Nanobody variants against Protein C10 from Lygus hesperus

The starting design is a 125-residue nanobody that sits on a mostly helical face of Protein C10 from Lygus hesperus, held largely by CDR3 with help from CDR2 and the framework. All structures here are computed, and every statement about binding comes from a prediction of the interface, not from a measurement. Numbering runs sequentially along each chain, with no antibody scheme.

Target sequence: MMSDPSIFTPETARAALNAILEALEQEDNAVKINEAKVGAGNDMLKVMQYVFPLIVQVEMDVIKKFGFTDTREGIIQFTQLIVSLEKEDDIVADLHSQVRGYYLPPVTISNDMGL

Starting nanobody: QVQLVESGGGSVQAGGSLRLSCAASGQVSSLYVMGWFRQAPGKEREGVAALFIRDGKTYYADSVKGRFTVSLDNAKNTVYLQMNSLKPEDTALYYCAADDSKNNYIFSDSWLDYWGQGTQVTVSA

Co-folded model of the target and the binder:
Amino acid sequence: MMSDPSIFTPETARAALNAILEALEQEDNAVKINEAKVGAGNDMLKVMQYVFPLIVQVEMDVIKKFGFTDTREGIIQFTQLIVSLEKEDDIVADLHSQVRGYYLPPVTISNDMGL
Amino acid sequence: QVQLVESGGGSVQAGGSLRLSCAASGQVSSLYVMGWFRQAPGKEREGVAALFIRDGKTYYADSVKGRFTVSLDNAKNTVYLQMNSLKPEDTALYYCAADDSKNNYIFSDSWLDYWGQGTQVTVSA
Repeated sequence: MMSDPSIFTPETARAALNAILEALEQEDNAVKINEAKVGAGNDMLKVMQYVFPLIVQVEMDVIKKFGFTDTREGIIQFTQLIVSLEKEDDIVADLHSQVRGYYLPPVTISNDMGL
Repeated sequence: QVQLVESGGGSVQAGGSLRLSCAASGQVSSLYVMGWFRQAPGKEREGVAALFIRDGKTYYADSVKGRFTVSLDNAKNTVYLQMNSLKPEDTALYYCAADDSKNNYIFSDSWLDYWGQGTQVTVSA
């Protein structure tokens, strides 16, 4: 089941992003993600191979409750809608920035990449 | 529906060079990422190099940085892996992999849909 862009509102986007943040903070997820980040270190290819799939799986599990398929296609559609809405809603933008923060490598990202 | 065919594997002495090729055919215009994995005997398959087609950014495993270069010939839909200064520990079956899922920087076995059959690289001491 796919959400129609004309009915996916900033309010629904905020709820979905908050639910994603809550799921990422649950101990089971947080431990797995942190262990993968430590194992990957500064190797960005290992981050792409081992860390990002864990984060995306959490997002996929959450967004199905908001009418998206829990598939690669579903998360891509969800993300595109969020990117569109963050241009119009500062709260969506802030929440999405927090979710993106989970995708940053743990070891050197603040000094070497200028993020 | 994308098919990937690797070539260029072989045997070489340590310090030598090889160039692997991966020709893509089928619905290649939708591809977002192409790259290389390798699997040594008794080990898990690991990422070697990735090239993201839209922005041209490349990423390398730390073990190959400065020695391997991934590149793309868009006209031929072919990705290359230039391997220089080869070491015995580079001995592995090398796989080309690709995917058409946009907006995700995921480069893993479980995510990538398209895989070649592999080409063997053997580096003797």

On one side of the site, the binder's F52 and Y59 in CDR2 and Y105, I106 and F107 in CDR3 cover a hydrophobic patch formed by the target's M44, L45, M48, F52, P53 and V56. Framework R45 and G47 make backbone hydrogen bonds to target Q49, and framework D62 sits close to the like charge of target D43. On the other side, the binder's D99, S101, W111 and D113 gather around target R72. Edits always refer to the nanobody, and each variant is built on and compared with the template, the best design so far, beginning with this one.

1. A50Y+Y59V+N104L is predicted to be strongly deleterious, and the variant has no reliable placement on the target. In the template, Y59 lies across the target's M44, L45 and M48, while A50 only grazes L45 and N104 has no steady partner. Valine may be too short to cover that patch, and a tyrosine at 50 may crowd it.

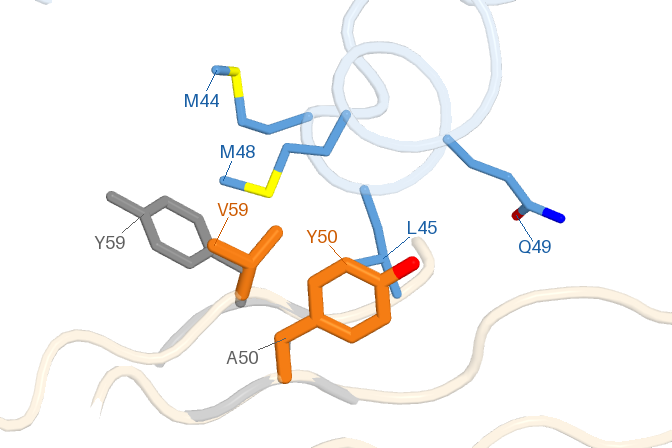
Y59V and A50Y laid onto the template's pose near target M44, L45, M48 and Q49, with old side chains in gray, new ones in orange and target residues in blue. Dashes in these pictures mark polar contacts in a single prediction; the text follows the consensus of the predictions, so the two can differ.

2. For D99E+S101L+K102S the prediction is strongly deleterious, with no dependable pose. D99 forms a salt bridge with target R72 and S101 hydrogen-bonds to it, whereas K102 merely brushes target I76. Glutamate keeps the charge but changes its reach, and leucine has no polar group, so the arginine's surroundings may be disturbed.

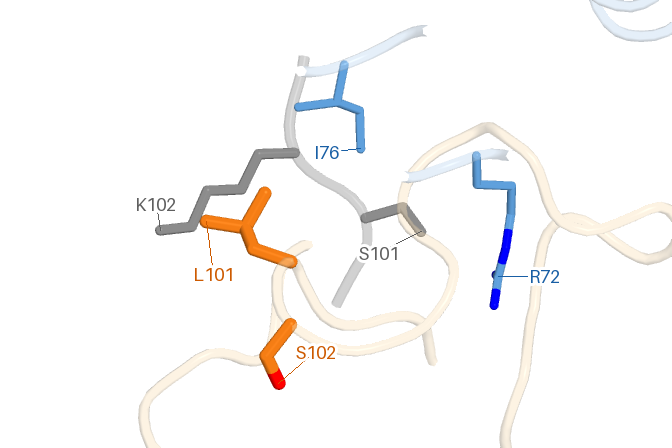
S101L and K102S laid onto the template's pose beside target R72 and I76.

3. D99Y+F107Y is also predicted to be strongly deleterious, leaving the docking uncertain. Tyrosine at 99 cannot make the salt bridge to target R72. F107 rests against the target's L45 and M48 and shares a main-chain hydrogen bond with M48, so the added hydroxyl could face a greasy surface. Either edit might be responsible.

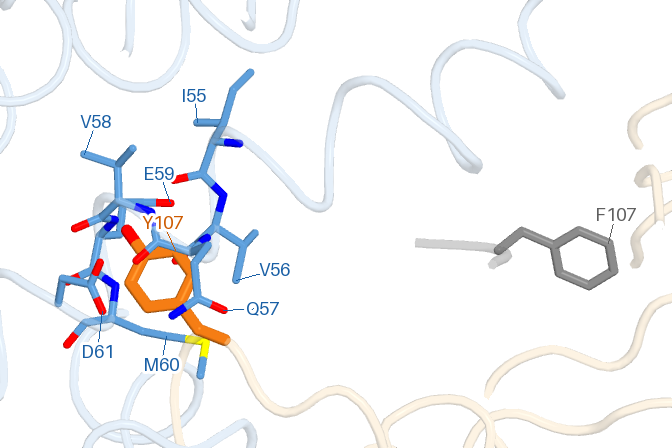
F107Y laid onto the template's pose, with target residues I55 through D61.

4. With Y105D+D113G, the predicted effect is severely deleterious and no convincing complex forms. An aspartate replaces the ring that lies against the target's M48 and F52, and a glycine replaces a salt-bridge partner of target R72. Burying a carboxylate is usually costly, and glycine may loosen the base of CDR3.

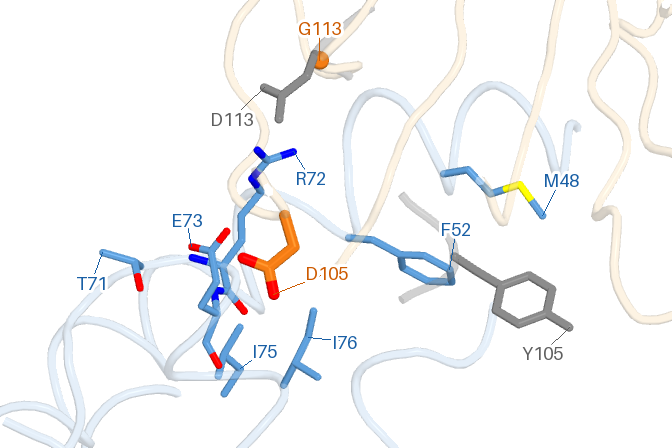
Y105D and D113G laid onto the template's pose near target M48, F52 and R72.

5. N104F+W111V is predicted to be highly deleterious, and its pose is unreliable. N104 has no steady contact to lose, but W111 spans the target's V56, M60 and R72 and makes a backbone hydrogen bond to R72. Valine offers far less surface than an indole, which makes it the likelier culprit.

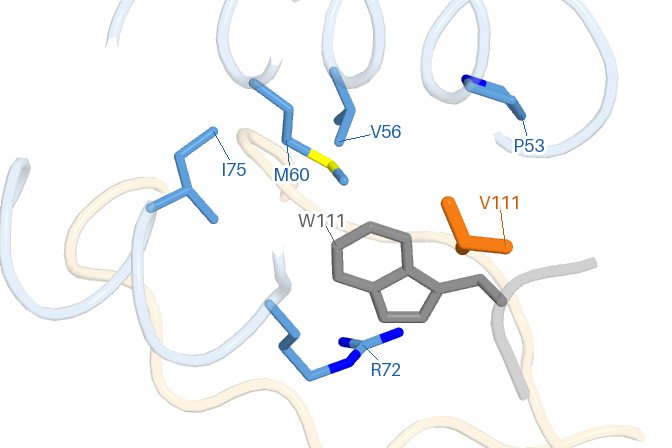
W111V near target V56, M60 and R72.

6. Y59R+S101E+F107H comes out as strongly deleterious in the prediction, without a settled binding mode. Both aromatics over the target's L45 and M48 become more polar, a poor chemical match for that patch. Glutamate could in principle pair with target R72, as the serine's hydrogen bond does, but this variant cannot tell us.

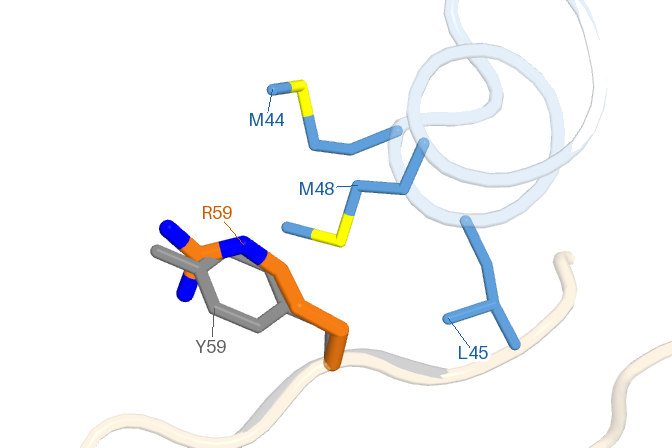
Y59R laid onto the template's pose beside target M44, L45 and M48.

7. The prediction for N104E+I106V+F107R is strongly deleterious, again without a trustworthy placement. I106 fits against the target's F52, P53 and V56, and valine trims that contact surface. The larger chemical change is at 107, where a charge replaces the ring over target L45 and M48. The glutamate's part is unknown.

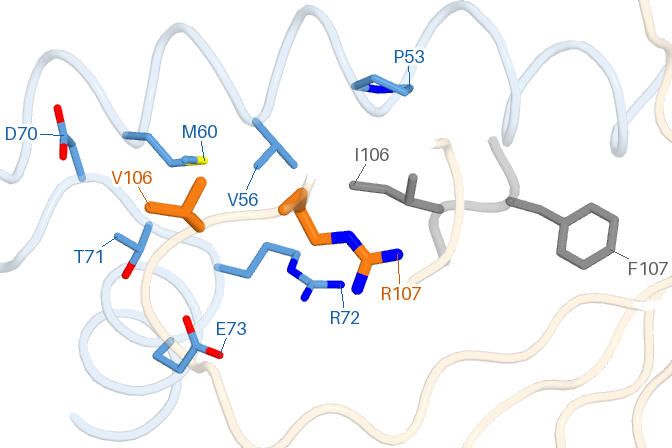
I106V and F107R laid onto the template's pose, with target P53, V56, M60 and R72.

8. Y59S+F107L+S108A is predicted to be severely deleterious, and the nanobody cannot be docked with confidence. All three side chains shrink: Y59 and F107 over the target's L45 and M48, and S108 against target Q49. Leucine preserves the hydrophobic character at 107, but the combined loss of surface is probably too great.

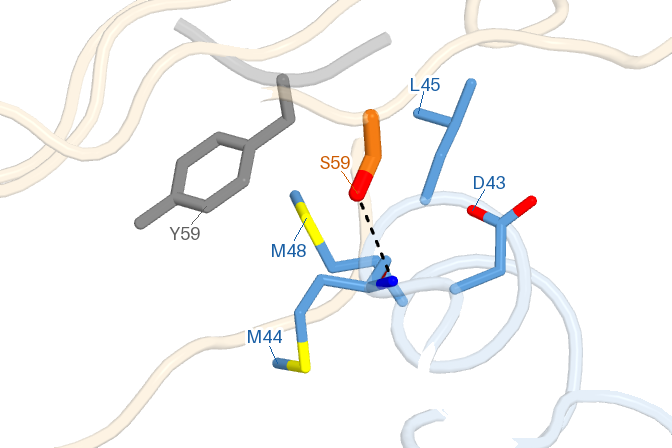
Y59S near target D43, M44, L45 and M48.

9. I106G+F107H+D113Y has a strongly deleterious predicted effect and yields no dependable complex. Glycine removes the side chain that meets the target's F52, P53 and V56, histidine brings polarity to target L45 and M48, and tyrosine cannot form the salt bridge to target R72. The starting design remains the template.

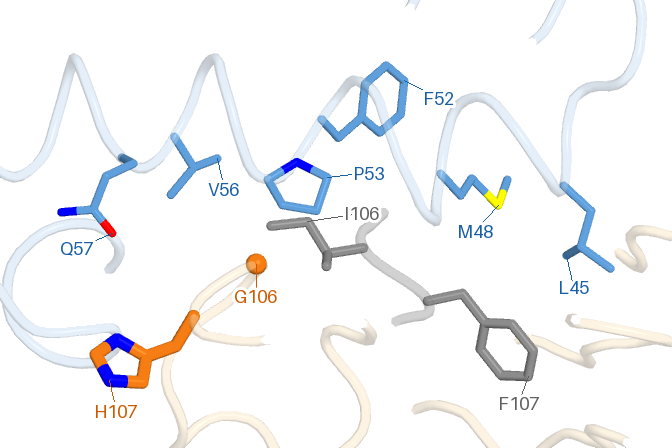
F107H and I106G laid onto the template's pose near target L45, M48, F52, P53 and V56.

10. S101N+D113Q is predicted to be beneficial. N101 gives up the serine's hydrogen bond to target R72 and leans against target I76, while Q113 exchanges a salt bridge to R72 for a hydrogen bond. The binder's N104 also comes to touch target Y103. The arginine apparently does not need a charge at 113, and the gain may come from the broader footprint. This variant becomes the template.

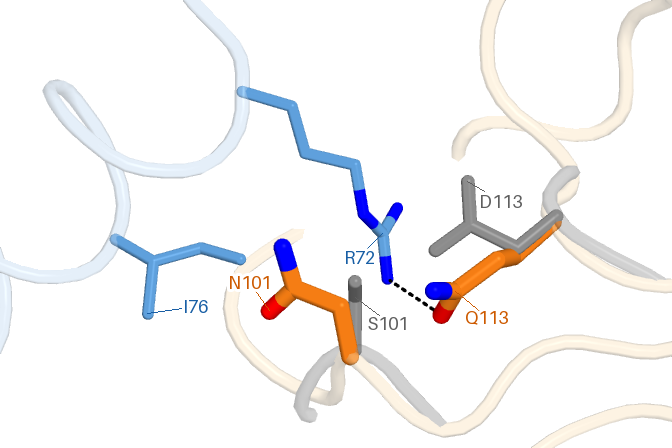
S101N and D113Q beside target R72 and I76, with the previous binder laid onto the new pose.

11. F52P+S108I+Q113H is predicted to be deleterious. P52 still touches target M48, I108 reaches target P53 as well as Q49, and H113 rests on target R72 without the glutamine's hydrogen bond. The pose shifts, bringing salt bridges from the binder's D62 and K65 to the target's K46 and D43, respectively. These do not seem to repay the loss of the framework's hydrogen bonds to Q49 and of Y59's contact with M48. The template is unchanged.

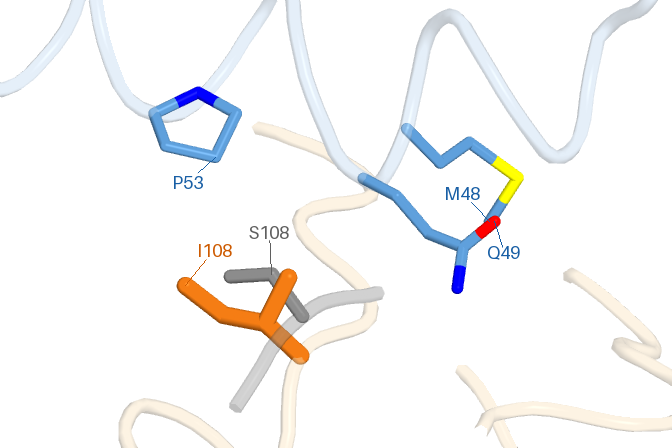
S108I beside target M48, Q49 and P53.

12. For N103F+N104Y+F107M the predicted effect is beneficial. The binder's N103 touches only target T79, whereas F103 covers the target's I76, T79 and Q80 and makes a backbone hydrogen bond to its R100. Y104 keeps the contact with target Y103, adds target V56 and I75, and hydrogen-bonds to T79. M107 retains the main-chain bond to target M48 but loses L45, and S108 leaves target Q49. The new rings probably drive the gain by covering surface the asparagines could not. All three edits enter the template.

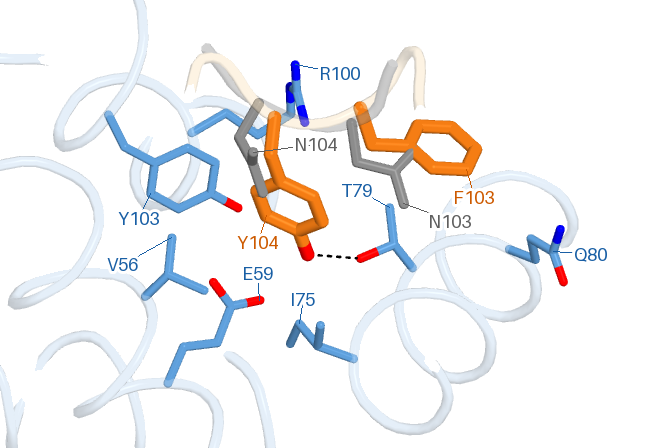
N103F and N104Y among target V56, I75, T79, Q80, R100 and Y103.

13. D100L+F103L+W111V is predicted to be strongly deleterious. In the template, the binder's D100 forms a salt bridge with target R72, but leucine there finds no steady partner. L103 keeps only target T79, and V111 makes a backbone hydrogen bond to R72 without the indole's packing against R72 and I75. Y104 also slips off target I75, and I106 off target V56, suggesting that these CDR3 side chains support one another.

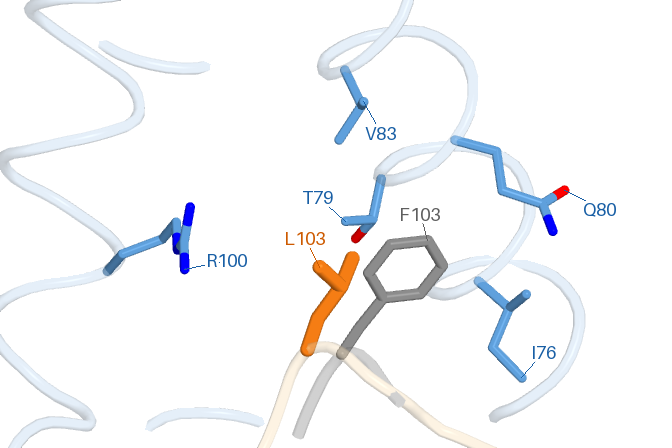
F103L near target I76, T79, Q80, V83 and R100.

14. L31I+Y105R proves strongly deleterious in the prediction, with no reliable pose. L31, in CDR1, makes no steady contact with the target. Y105 lies among the target's M48, F52, L104 and P105, and arginine is a poor substitute for a ring in such nonpolar surroundings. Losing that packing seems to be more than this template can absorb.

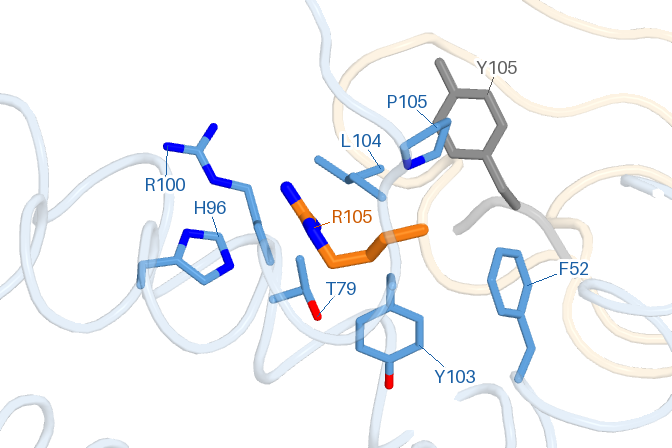
Y105R near target F52, Y103, L104 and P105.

15. With F52L+Y105I+I106W, the predicted outcome is severely deleterious. The binder's L52 loses target M48, and I105 keeps only M48. W106 meets the target's M48 and F52 but not P53 or V56. Y59 gains target L45, but M107 loses its main-chain bond to M48. All the new residues are hydrophobic, so shape appears to matter as well as greasiness.

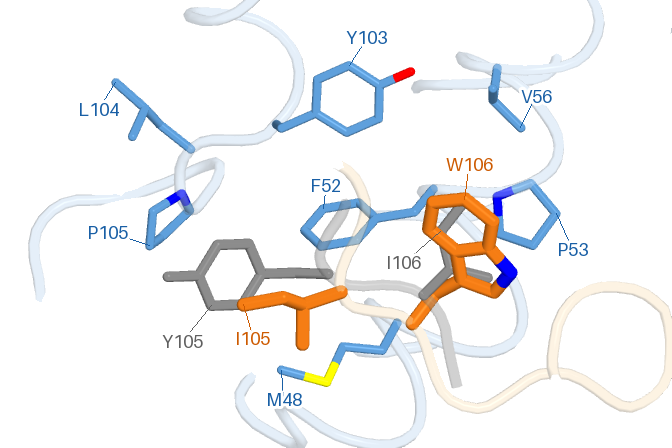
Y105I and I106W near target M48, F52, P53 and V56.

16. Y104W+I106L+S108V is predicted to be strongly deleterious. The pose shifts: W104 moves to the target's M48, F52 and M113, L106 to its V56, I75 and T79, and V108 to its M60 and R72. The tyrosine's hydrogen bond to T79 is gone, as are M107's main-chain bond and the packing of Y105 on M48 and W111 on R72. New polar contacts from the binder's E44 and K57 apparently do not compensate.

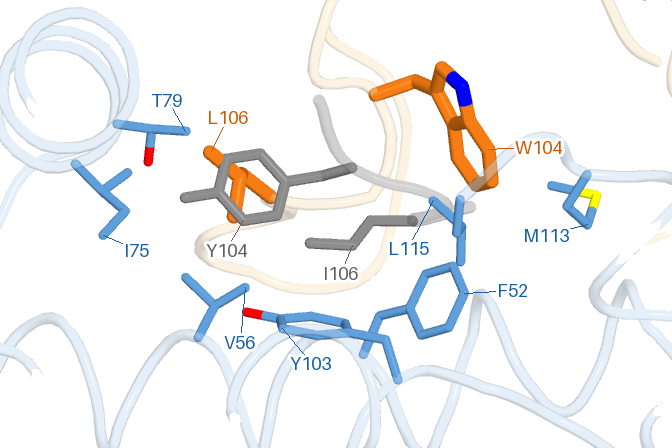
Y104W and I106L among target F52, V56, I75, T79 and M113.

17. D99Y+N101E+F103N has a strongly deleterious predicted effect, and its docking is uncertain. It removes D99's salt bridge to target R72, puts a charge at the position next to target I76, and gives up the ring that covers target I76, T79 and Q80. Earlier templates tolerate asparagine at 103, so that reversion alone is unlikely to explain the loss of the pose.

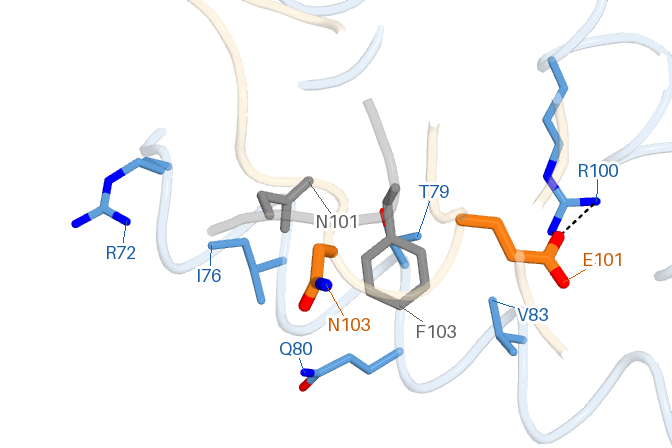
F103N and N101E near target R72, I76, T79 and Q80.

18. L31I+Y105R+M107F is predicted to be beneficial. I31 makes no steady contact, and R105 only skims the target's M48 and F52. F107 regains target L45 and keeps the main-chain bond to M48, and S108 returns to target Q49. The only difference from variant 14 is M107F, so phenylalanine accounts for the recovery, perhaps by anchoring the loop once Y105 is gone. The contacts do not show whether I31 or R105 contributes anything. This variant becomes the template.

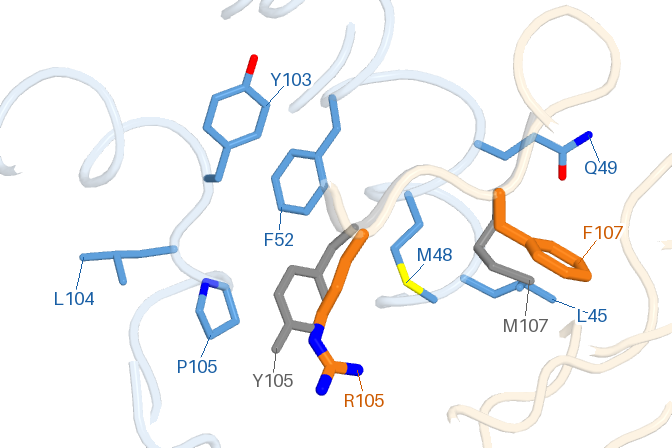
Y105R and M107F near target L45, M48, Q49, F52 and P105.

Variant 18 is the best design overall, with a confidently modelled interface and a large predicted improvement over the start. It carries L31I+S101N+N103F+N104Y+Y105R+D113Q, with position 107 back at its original phenylalanine.

Final nanobody: QVQLVESGGGSVQAGGSLRLSCAASGQVSSIYVMGWFRQAPGKEREGVAALFIRDGKTYYADSVKGRFTVSLDNAKNTVYLQMNSLKPEDTALYYCAADDNKFYRIFSDSWLQYWGQGTQVTVSA

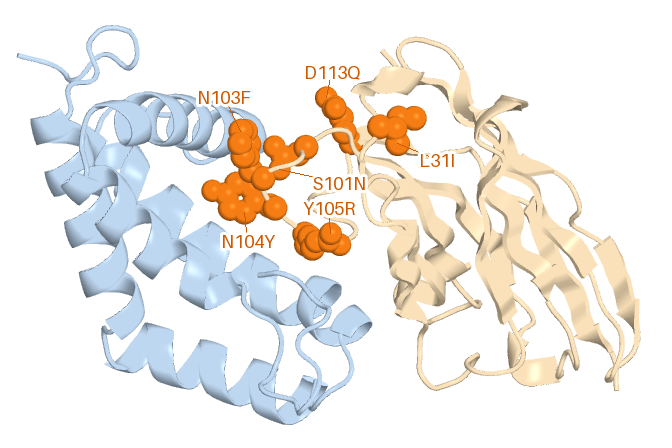
The whole final complex, with the target in pale blue, the binder in pale orange and the side chains that differ from the start as orange spheres.

The predictions favor a binder that covers the target's hydrophobic surface with well-fitted side chains and supplies partners for its R72. Around target M44, L45 and M48, they favor aromatics at binder positions 52, 59 and 107, together with the main-chain bond from 107 to M48. Phenylalanine at 107 has the most direct support, since methionine serves alongside Y105 but not alongside I31 and R105. Isoleucine at 106 suits the target's F52, P53 and V56, and the binder's G47 and S108 meet target Q49.

Along the target's I75 to Q80 stretch, the favored binder residues are phenylalanine at 103 and tyrosine at 104, whose ring provides packing and whose hydroxyl can hydrogen-bond, with N101 beside them. Around target R72, the predictions favor aspartates at 99 and 100 and a broad tryptophan at 111, while a neutral glutamine suffices at 113.

They disfavor small or polar replacements at 59 and 107, resizing 106, shrinking 103 or 111, and losing the aspartates at 99 and 100. Every variant combines several edits, so most of these preferences are inferences from combinations and not tests of single positions.